# Reading the interface of a minibinder against a flatworm cyclin-like domain

The starting design is a 92-residue helical minibinder that lays its first helix across a cyclin-like domain-containing protein from Platyhelminthes.

Target: MQTTITKDLKNYAEGKIYSTILEKRQCACLIQEIGSRLKTFTFELRTQVVINASLYYMHHFYEVFTPEAIKPIMVALASFYIACKTEDFSRKLSFLVKAAYDALRKPMPNENSDTYKRIVQNIHSLEATILMVIGFQTLEVKQPHVILINVIRENKFPKEISHTSYYICTNILHLTTLVLHHSMEAIAATSLYIAAKWNGSDIKCANGEWYHMFSPKLTLEEIKAMADEFTLTFQECDAKIKDQLRLLLKVLPPSYQHIFLSREDWTGLRGKIQASNSGN

Starting design: MSEEEEEEKEERDFEALEKQYQVADVRYQIRKKIKKLGSEELKAKLKELVDEENELLEGAKTHEELMSTLKEFLKKFEALLKEVEKELKEKQ

The predicted pose of the binder on its target:
Amino acid sequence: MQTTITKDLKNYAEGKIYSTILEKRQCACLIQEIGSRLKTFTFELRTQVVINASLYYMHHFYEVFTPEAIKPIMVALASFYIACKTEDFSRKLSFLVKAAYDALRKPMPNENSDTYKRIVQNIHSLEATILMVIGFQTLEVKQPHVILINVIRENKFPKEISHTSYYICTNILHLTTLVLHHSMEAIAATSLYIAAKWNGSDIKCANGEWYHMFSPKLTLEEIKAMADEFTLTFQECDAKIKDQLRLLLKVLPPSYQHIFLSREDWTGLRGKIQASNSGN
Amino acid sequence: MSEEEEEEKEERDFEALEKQYQVADVRYQIRKKIKKLGSEELKAKLKELVDEENELLEGAKTHEELMSTLKEFLKKFEALLKEVEKELKEKQ
Repeated sequence: MQTTITKDLKNYAEGKIYSTILEKRQCACLIQEIGSRLKTFTFELRTQVVINASLYYMHHFYEVFTPEAIKPIMVALASFYIACKTEDFSRKLSFLVKAAYDALRKPMPNENSDTYKRIVQNIHSLEATILMVIGFQTLEVKQPHVILINVIRENKFPKEISHTSYYICTNILHLTTLVLHHSMEAIAATSLYIAAKWNGSDIKCANGEWYHMFSPKLTLEEIKAMADEFTLTFQECDAKIKDQLRLLLKVLPPSYQHIFLSREDWTGLRGKIQASNSGN
Repeated sequence: MSEEEEEEKEERDFEALEKQYQVADVRYQIRKKIKKLGSEELKAKLKELVDEENELLEGAKTHEELMSTLKEFLKKFEALLKEVEKELKEKQ
């Protein structure tokens, strides 16, 4: 455990962030698969609310522990179970375990078996560990999707921008660690910004700067830097992860590919991000 | 099955999602204020409303039933919020 933490810090210092992010993205895919198996036809996005909270808790937990220390499927299951409680989405634990085993393509042990009872004990133990690590303040944070949807509703943004921004917000949680370094308001504002850029639209605000609808602390420089990091991260993302996100999630709008940068643009964008760190 | 049917379904889903986030915001405010009050009676009242809502949402067979439930419980949670705010003021 401590050896694994030291390895993560060394990898970070040496610029090997991709390998650590890849493992977290795989855990995120498991969270999405668990939630997707629990959705209902009449309200499919209800489980996405739980998924989004689970992703947030997973990121905070993995800041302290690596995927090597605690297996991704267990973190995914325990984070989802916590999110069921915080998002008022009551489900029997056996349904969550069943969804997790189905995601792994394995049969679930009988609920009366000693094996199942040990799984339940391990889930509760890991739940307690995650809560201890992330703290109760993390559980009380309003998720960026809530902030985003409220701003969209209050300002009556078009459906295309509204839906795209919601999916982008989820993809930011899937693909990046931005949630660890920026406010929930910043994540929400950046999601709207990317959606507007994607659709060739300007964000209109009656008074002042549009991003102040989210928070007076926000700057366009921060939003642009986050948007550039997301775009670069998506272009560098492993093709297998991209395919899984497209197959498992309605989190990438069909038109997203219209804005993909070439590899040459991608290299130039990385250079611009590095230059902007000097004082923009 | 068709692209139009999937788009219409997505629009219905987002309509429900927007309403659910309105409800969730009110529930969040209630929880925060009940915590300040320390009222076990109001906490139990909130739990009863949440449990009732979840049962009806799970049982909803049409989009109309779903939206009706969300709108009904938004009003119920708003009423509970007013009750909690009144008690919080009286304690001050």

Along that helix, binder Phe14, Leu17 and Tyr21 meet a largely nonpolar surface that includes target Leu45, Val49 and Tyr166. Salt bridges flank this patch, and the second helix reaches target Arg46, Asp88 and Arg91. Every structure and binding outcome here is computed, and nothing has been measured.

## p.Asp13Glu/p.Glu58Gln

Binder Asp13 rests against target Leu45, near the like-charged Glu44, while binder Glu58 in helix 2 pairs with target Arg91. This mutant is predicted to be a poorer binder than the start. Glu13 finds no stable partner and Gln58 only grazes the target. The lost salt bridge may matter, but either substitution could be responsible.

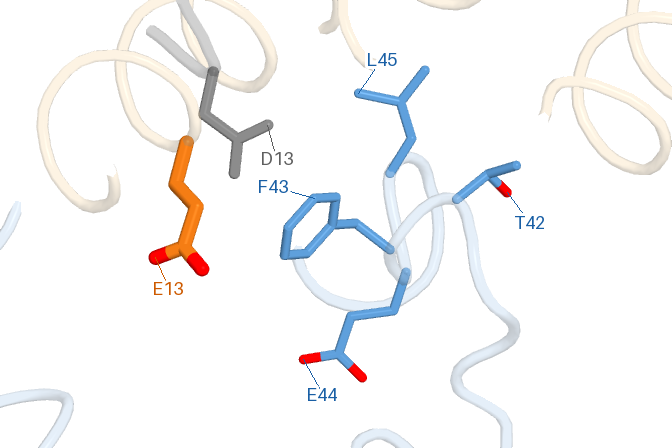
The p.Asp13Glu site, with the old side chain gray, the new one orange, and target Thr42, Phe43, Glu44 and Leu45 blue. Dashes in these pictures mark polar contacts in a single prediction; only those that persist from model to model count as bonds in the text.

## p.Phe14Glu/p.Ala16Ser

Binder Phe14 nestles among target Leu45, His163, Tyr166 and Tyr167, and binder Ala16 touches target Phe43. The sequence containing both substitutions is predicted to bind far more loosely than the start. Glu14 touches only target Lys159, and Ser16 has no lasting contact. Stripping nonpolar surface from this patch is the likely cost.

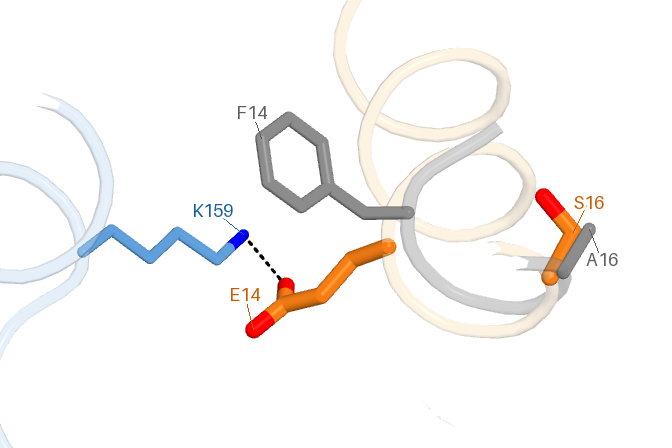
The p.Phe14Glu/p.Ala16Ser sites with target Lys159, the old binder overlaid on the new pose.

## p.Leu17Arg

Binder Leu17 lies against target Phe43, Leu45 and Tyr166. Against the start, arginine is predicted to leave a poorer binder. Arg17 gains a salt bridge to target Glu44 and hydrogen bonds to Tyr166 and Tyr167, but leaves Phe43, and binder Asp25 loses its bridge to target Lys142. The new bonds probably cannot repay placing a charge in greasy surroundings.

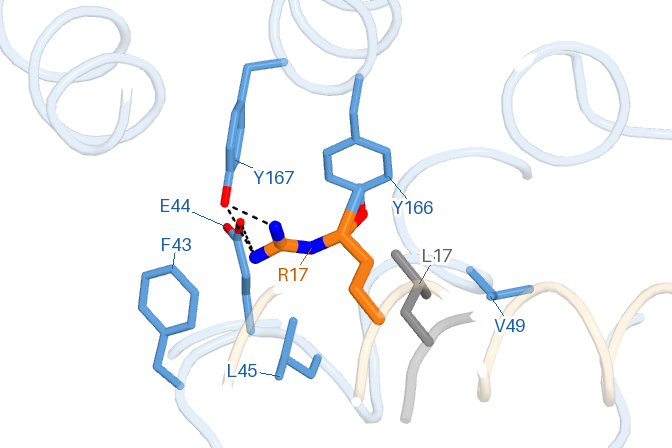
The p.Leu17Arg site among target Phe43, Glu44, Leu45, Tyr166 and Tyr167.

## p.Arg31Ala/p.Lys61Arg

Binder Arg31 in helix 1 pairs with target Asp88, while the binder's loop residue Lys61 brushes target Thr42. For this mutant, the modelled association is disfavored relative to the start. Ala31 makes no steady contact and Arg61 only skims target Phe41, so the missing salt bridge is the likelier cause.

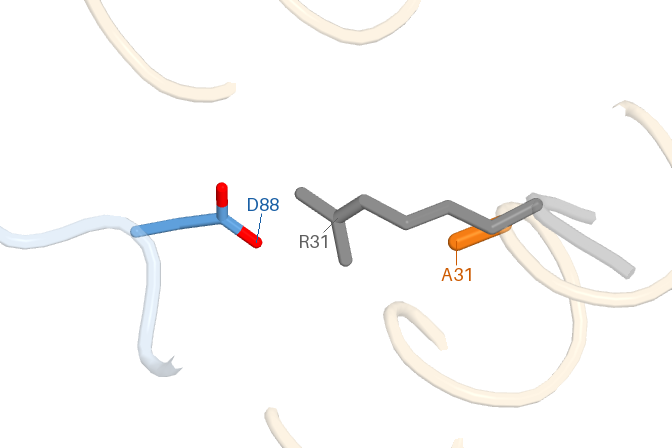
The p.Arg31Ala site with target Asp88.

## p.Phe14Trp/p.Ala16Val

Binder Phe14, beside target Leu45 and Tyr166, and binder Ala16, beside target Phe43, both become larger. With these substitutions, the complex is predicted to hold about as well as the start, which stays the best design so far. Trp14 meets target Ile149, Ser162, His163 and Tyr166, and Val16 meets target Leu45. The patch seems to accept other hydrophobic shapes without rewarding bulk.

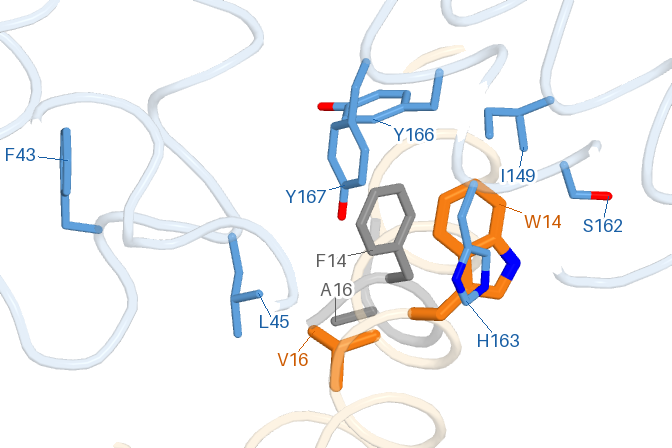
The p.Phe14Trp/p.Ala16Val sites with target Phe43, Leu45, Ile149, His163 and Tyr166.

## p.Arg31His

Here only binder Arg31, a salt-bridge partner of target Asp88, changes. The variant is predicted to engage the target about as strongly as the start and is not kept. His31 touches and hydrogen-bonds to Asp88, and binder Arg27 gains a bond to the backbone of target Glu87. Together these may replace the ion pair.

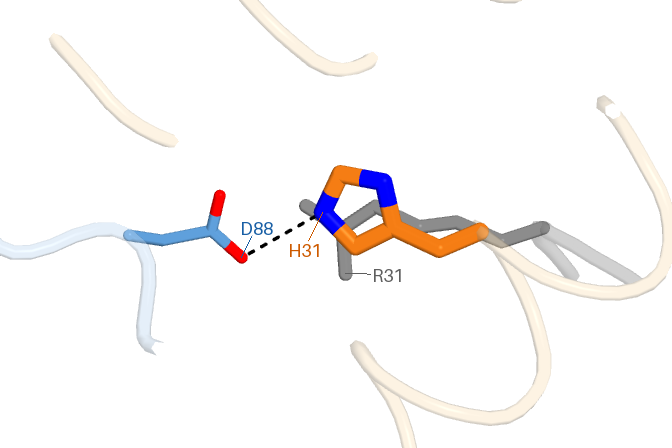
The p.Arg31His site with target Asp88.

## p.Asp25Leu

Binder Asp25 in helix 1 forms a salt bridge with target Lys142 and a hydrogen bond with target Asn150. Leucine is expected to give a far poorer binder than the start. The mutant cannot be placed reliably on the target, so its contacts are unknown. Leucine can make neither polar interaction, which suggests that the aspartate helps anchor the helix.

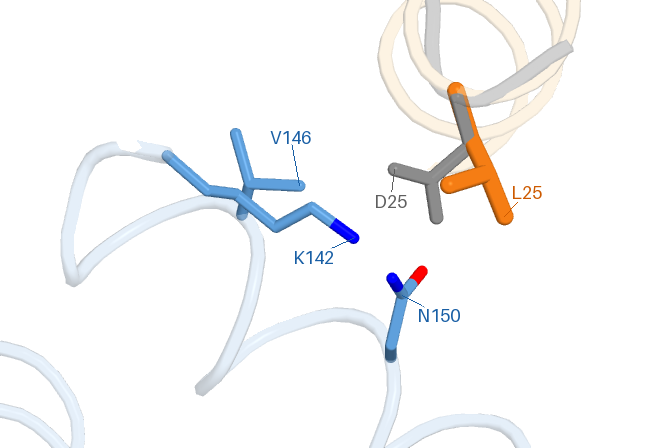
The p.Asp25Leu variant laid onto the earlier pose, with target Lys142, Val146 and Asn150.

## p.Tyr28Asn/p.Arg31Asn

In helix 1, binder Tyr28 hydrogen-bonds to the backbone of target Glu140, and binder Arg31 pairs with target Asp88. The sequence with two asparagines is predicted to bind more loosely than the start. Asn28 merely grazes target Glu87, as Asn31 does Asp88. Both are polar but probably too short to keep the original bonds.

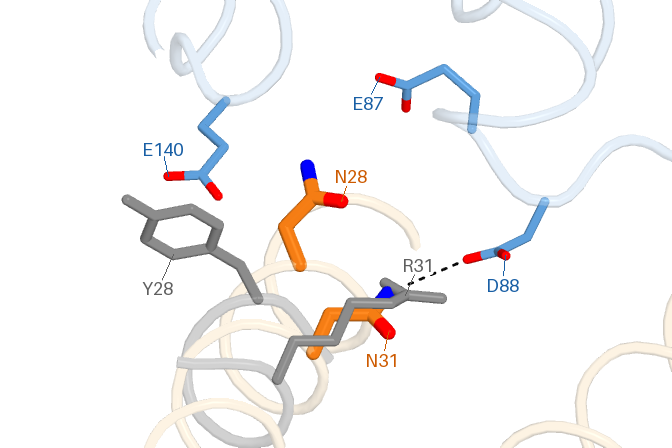
The p.Tyr28Asn/p.Arg31Asn sites with target Glu87, Asp88 and Glu140.

## p.Tyr28Val/p.Asn54Leu

Binder Tyr28 bonds to the target's Glu140 backbone, while binder Asn54 in helix 2 bonds to target Arg46 and the Asp88 backbone. Against the start, this pair is predicted to leave a poorer binder. Val28 hardly reaches Glu140, and Leu54 leans on target Phe89. Binder Lys32 takes over the Glu140 bond, apparently too little compensation for the polar contacts lost.

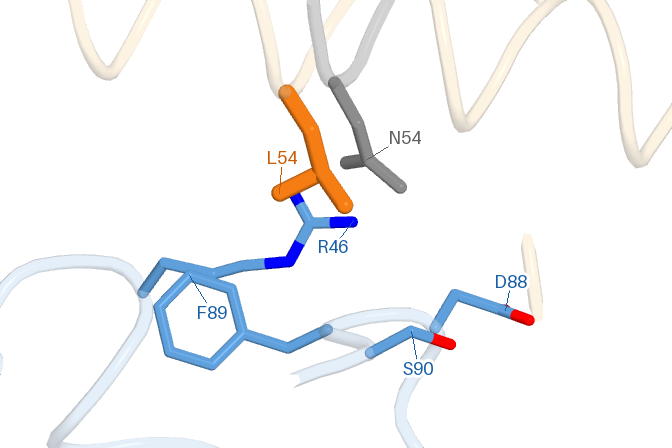
The p.Asn54Leu site with target Arg46, Asp88, Phe89 and Ser90.

## p.Arg27Lys/p.Glu58Asp

Binder Arg27 in helix 1 pairs with target Asp88, and binder Glu58 with target Arg91. For this mutant, the predicted association is favored over the start, making it the best design so far and the base for what follows. Lys27 keeps the Asp88 bridge, while Asp58 engages both target Arg46 and Arg91. The shorter acid may fit the two arginines better, though neither substitution is tested alone.

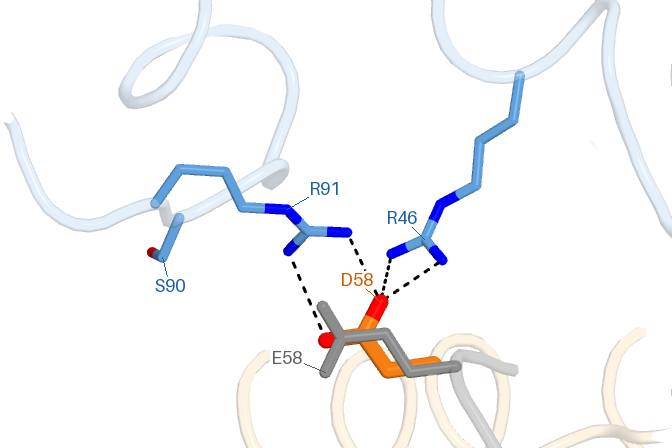
The p.Glu58Asp site with target Arg46, Ser90 and Arg91.

## p.Leu17Arg/p.Phe73Met

Binder Leu17 contacts target Phe43, Leu45 and Tyr166, whereas binder Phe73 in helix 3 has no regular target partner. With these substitutions, the modelled complex weakens relative to the best design so far. The binder shifts, Arg17 trades the packing for a hydrogen bond to target Tyr167, and Met73 stays unengaged. This fits the earlier arginine result, though methionine may contribute.

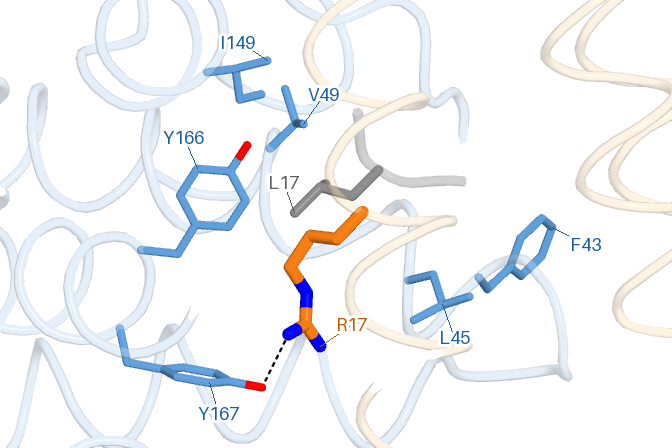
The p.Leu17Arg site with target Phe43, Leu45, Ile149, Tyr166 and Tyr167.

## p.Leu17Val

The same binder leucine, against target Phe43, Leu45 and Tyr166, now becomes a smaller hydrophobe. This variant is predicted to engage about as strongly as the best design so far and is not kept. Val17 retains Leu45 and Tyr166, suggesting that nonpolar character matters more than exact size. Binder Lys9 loses its hold on target Phe41, perhaps offset by new hydrogen bonds from binder Tyr21 and Tyr28.

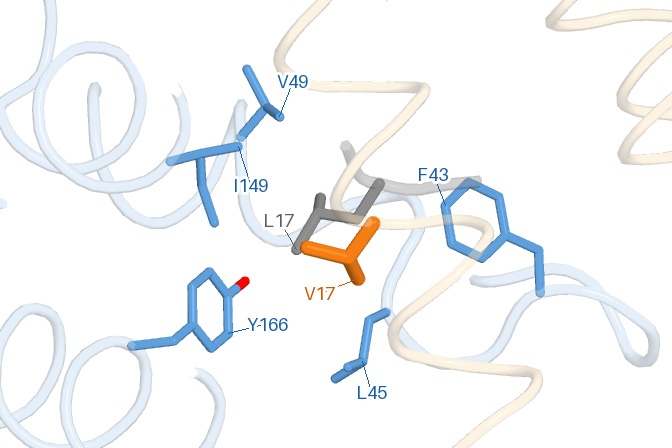
The p.Leu17Val site with target Phe43, Leu45, Val49 and Tyr166.

## p.Tyr21Phe/p.Ala60Tyr

Binder Tyr21 sits among target Val49, His145, Val146, Ile149 and Tyr166, hydrogen-bonding to the last. The backbone of binder Ala60, in a loop, bonds to target Thr42. The mutant is predicted to be a far poorer binder than the best design so far. The pose moves, Phe21 loses Ile149 and Tyr166, and Tyr60 has no stable contact. The missing hydroxyl, the bulkier loop or both could be responsible.

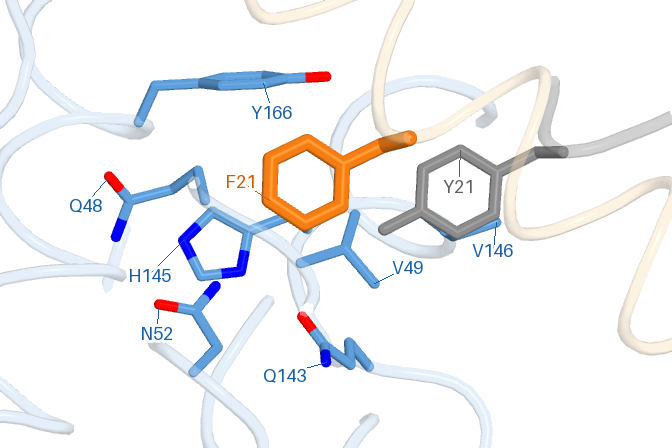
The p.Tyr21Phe site with target Val49, His145, Val146 and Tyr166, the old binder overlaid on the new pose.

## p.Lys27Glu

Binder Lys27 forms a salt bridge with target Asp88. The sequence with glutamate here is predicted to bind far more loosely than the best design so far. Glu27 makes no lasting contact. Since both arginine and lysine pair with Asp88, turning attraction into repulsion is the likely explanation.

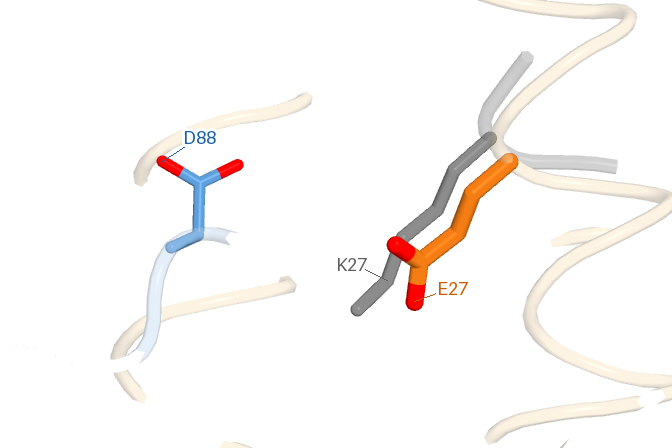
The p.Lys27Glu site with target Asp88.

## p.Glu11Arg/p.Lys61Leu

Binder Glu11, early in helix 1, pairs with target Lys159, and binder Lys61 skims target Thr42. Against the best design so far, these substitutions are predicted to leave a poorer binder. Arg11 disengages, while the Leu61 backbone bonds to Thr42. Reversing the charge beside Lys159 plausibly outweighs that gain.

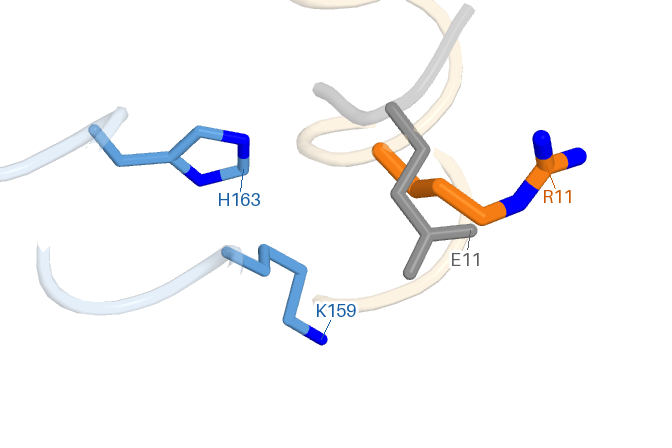
The p.Glu11Arg site with target Lys159 and His163.

## p.Gln20Tyr

Binder Gln20, midway along helix 1, touches target Phe43. With tyrosine, the predicted association is favored over the best design so far, and the substitution is kept. Tyr20 retains Phe43, adds target Val49 and hydrogen-bonds to the backbone of target Glu87. Its ring probably extends the hydrophobic patch while its hydroxyl finds a polar partner.

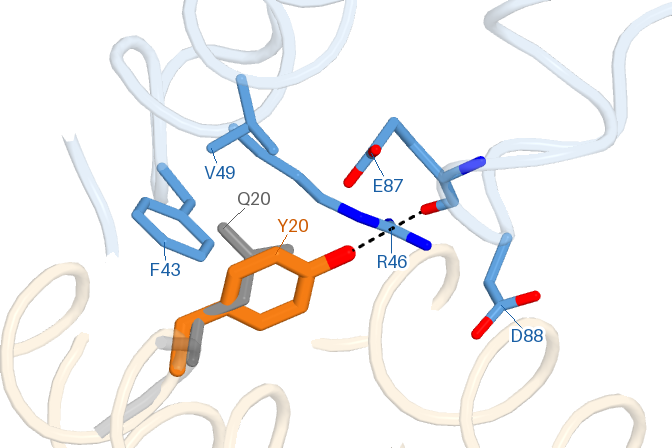
The p.Gln20Tyr site with target Phe43, Arg46, Val49, Glu87 and Asp88.

## The resulting design: p.Gln20Tyr/p.Arg27Lys/p.Glu58Asp

The best design overall is predicted to bind far better than the start, with a confidently modelled interface.

Final design: MSEEEEEEKEERDFEALEKYYQVADVKYQIRKKIKKLGSEELKAKLKELVDEENELLDGAKTHEELMSTLKEFLKKFEALLKEVEKELKEKQ

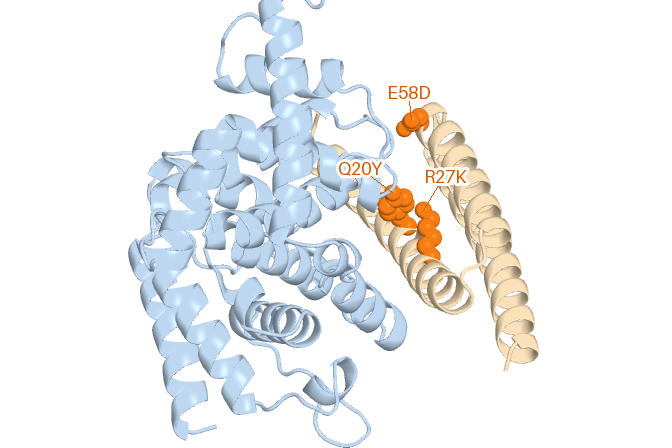
The whole complex, with the target pale blue, the binder pale orange and the p.Gln20Tyr/p.Arg27Lys/p.Glu58Asp side chains as orange spheres.

## What this target wants

The predictions favor a hydrophobic stripe on binder helix 1, facing target Phe43, Leu45, Val49 and Tyr166. That means an aromatic at 14, a small hydrophobe at 16, leucine or valine at 17, and tyrosines at 20 and 21, although the evidence for 14, 16 and 21 comes from paired substitutions.

Around the stripe, they favor matched charges: binder Asp25 for target Lys142, a positive side chain at 27 and arginine or histidine at 31 for target Asp88, and probably binder Asp58 for target Arg46 and Arg91. Binder Glu11, Tyr28 and Asn54 also look worth keeping, again on paired evidence. The predictions disfavor charges within the stripe, reversed salt bridges, and polar anchors replaced by side chains too short or too greasy to bond.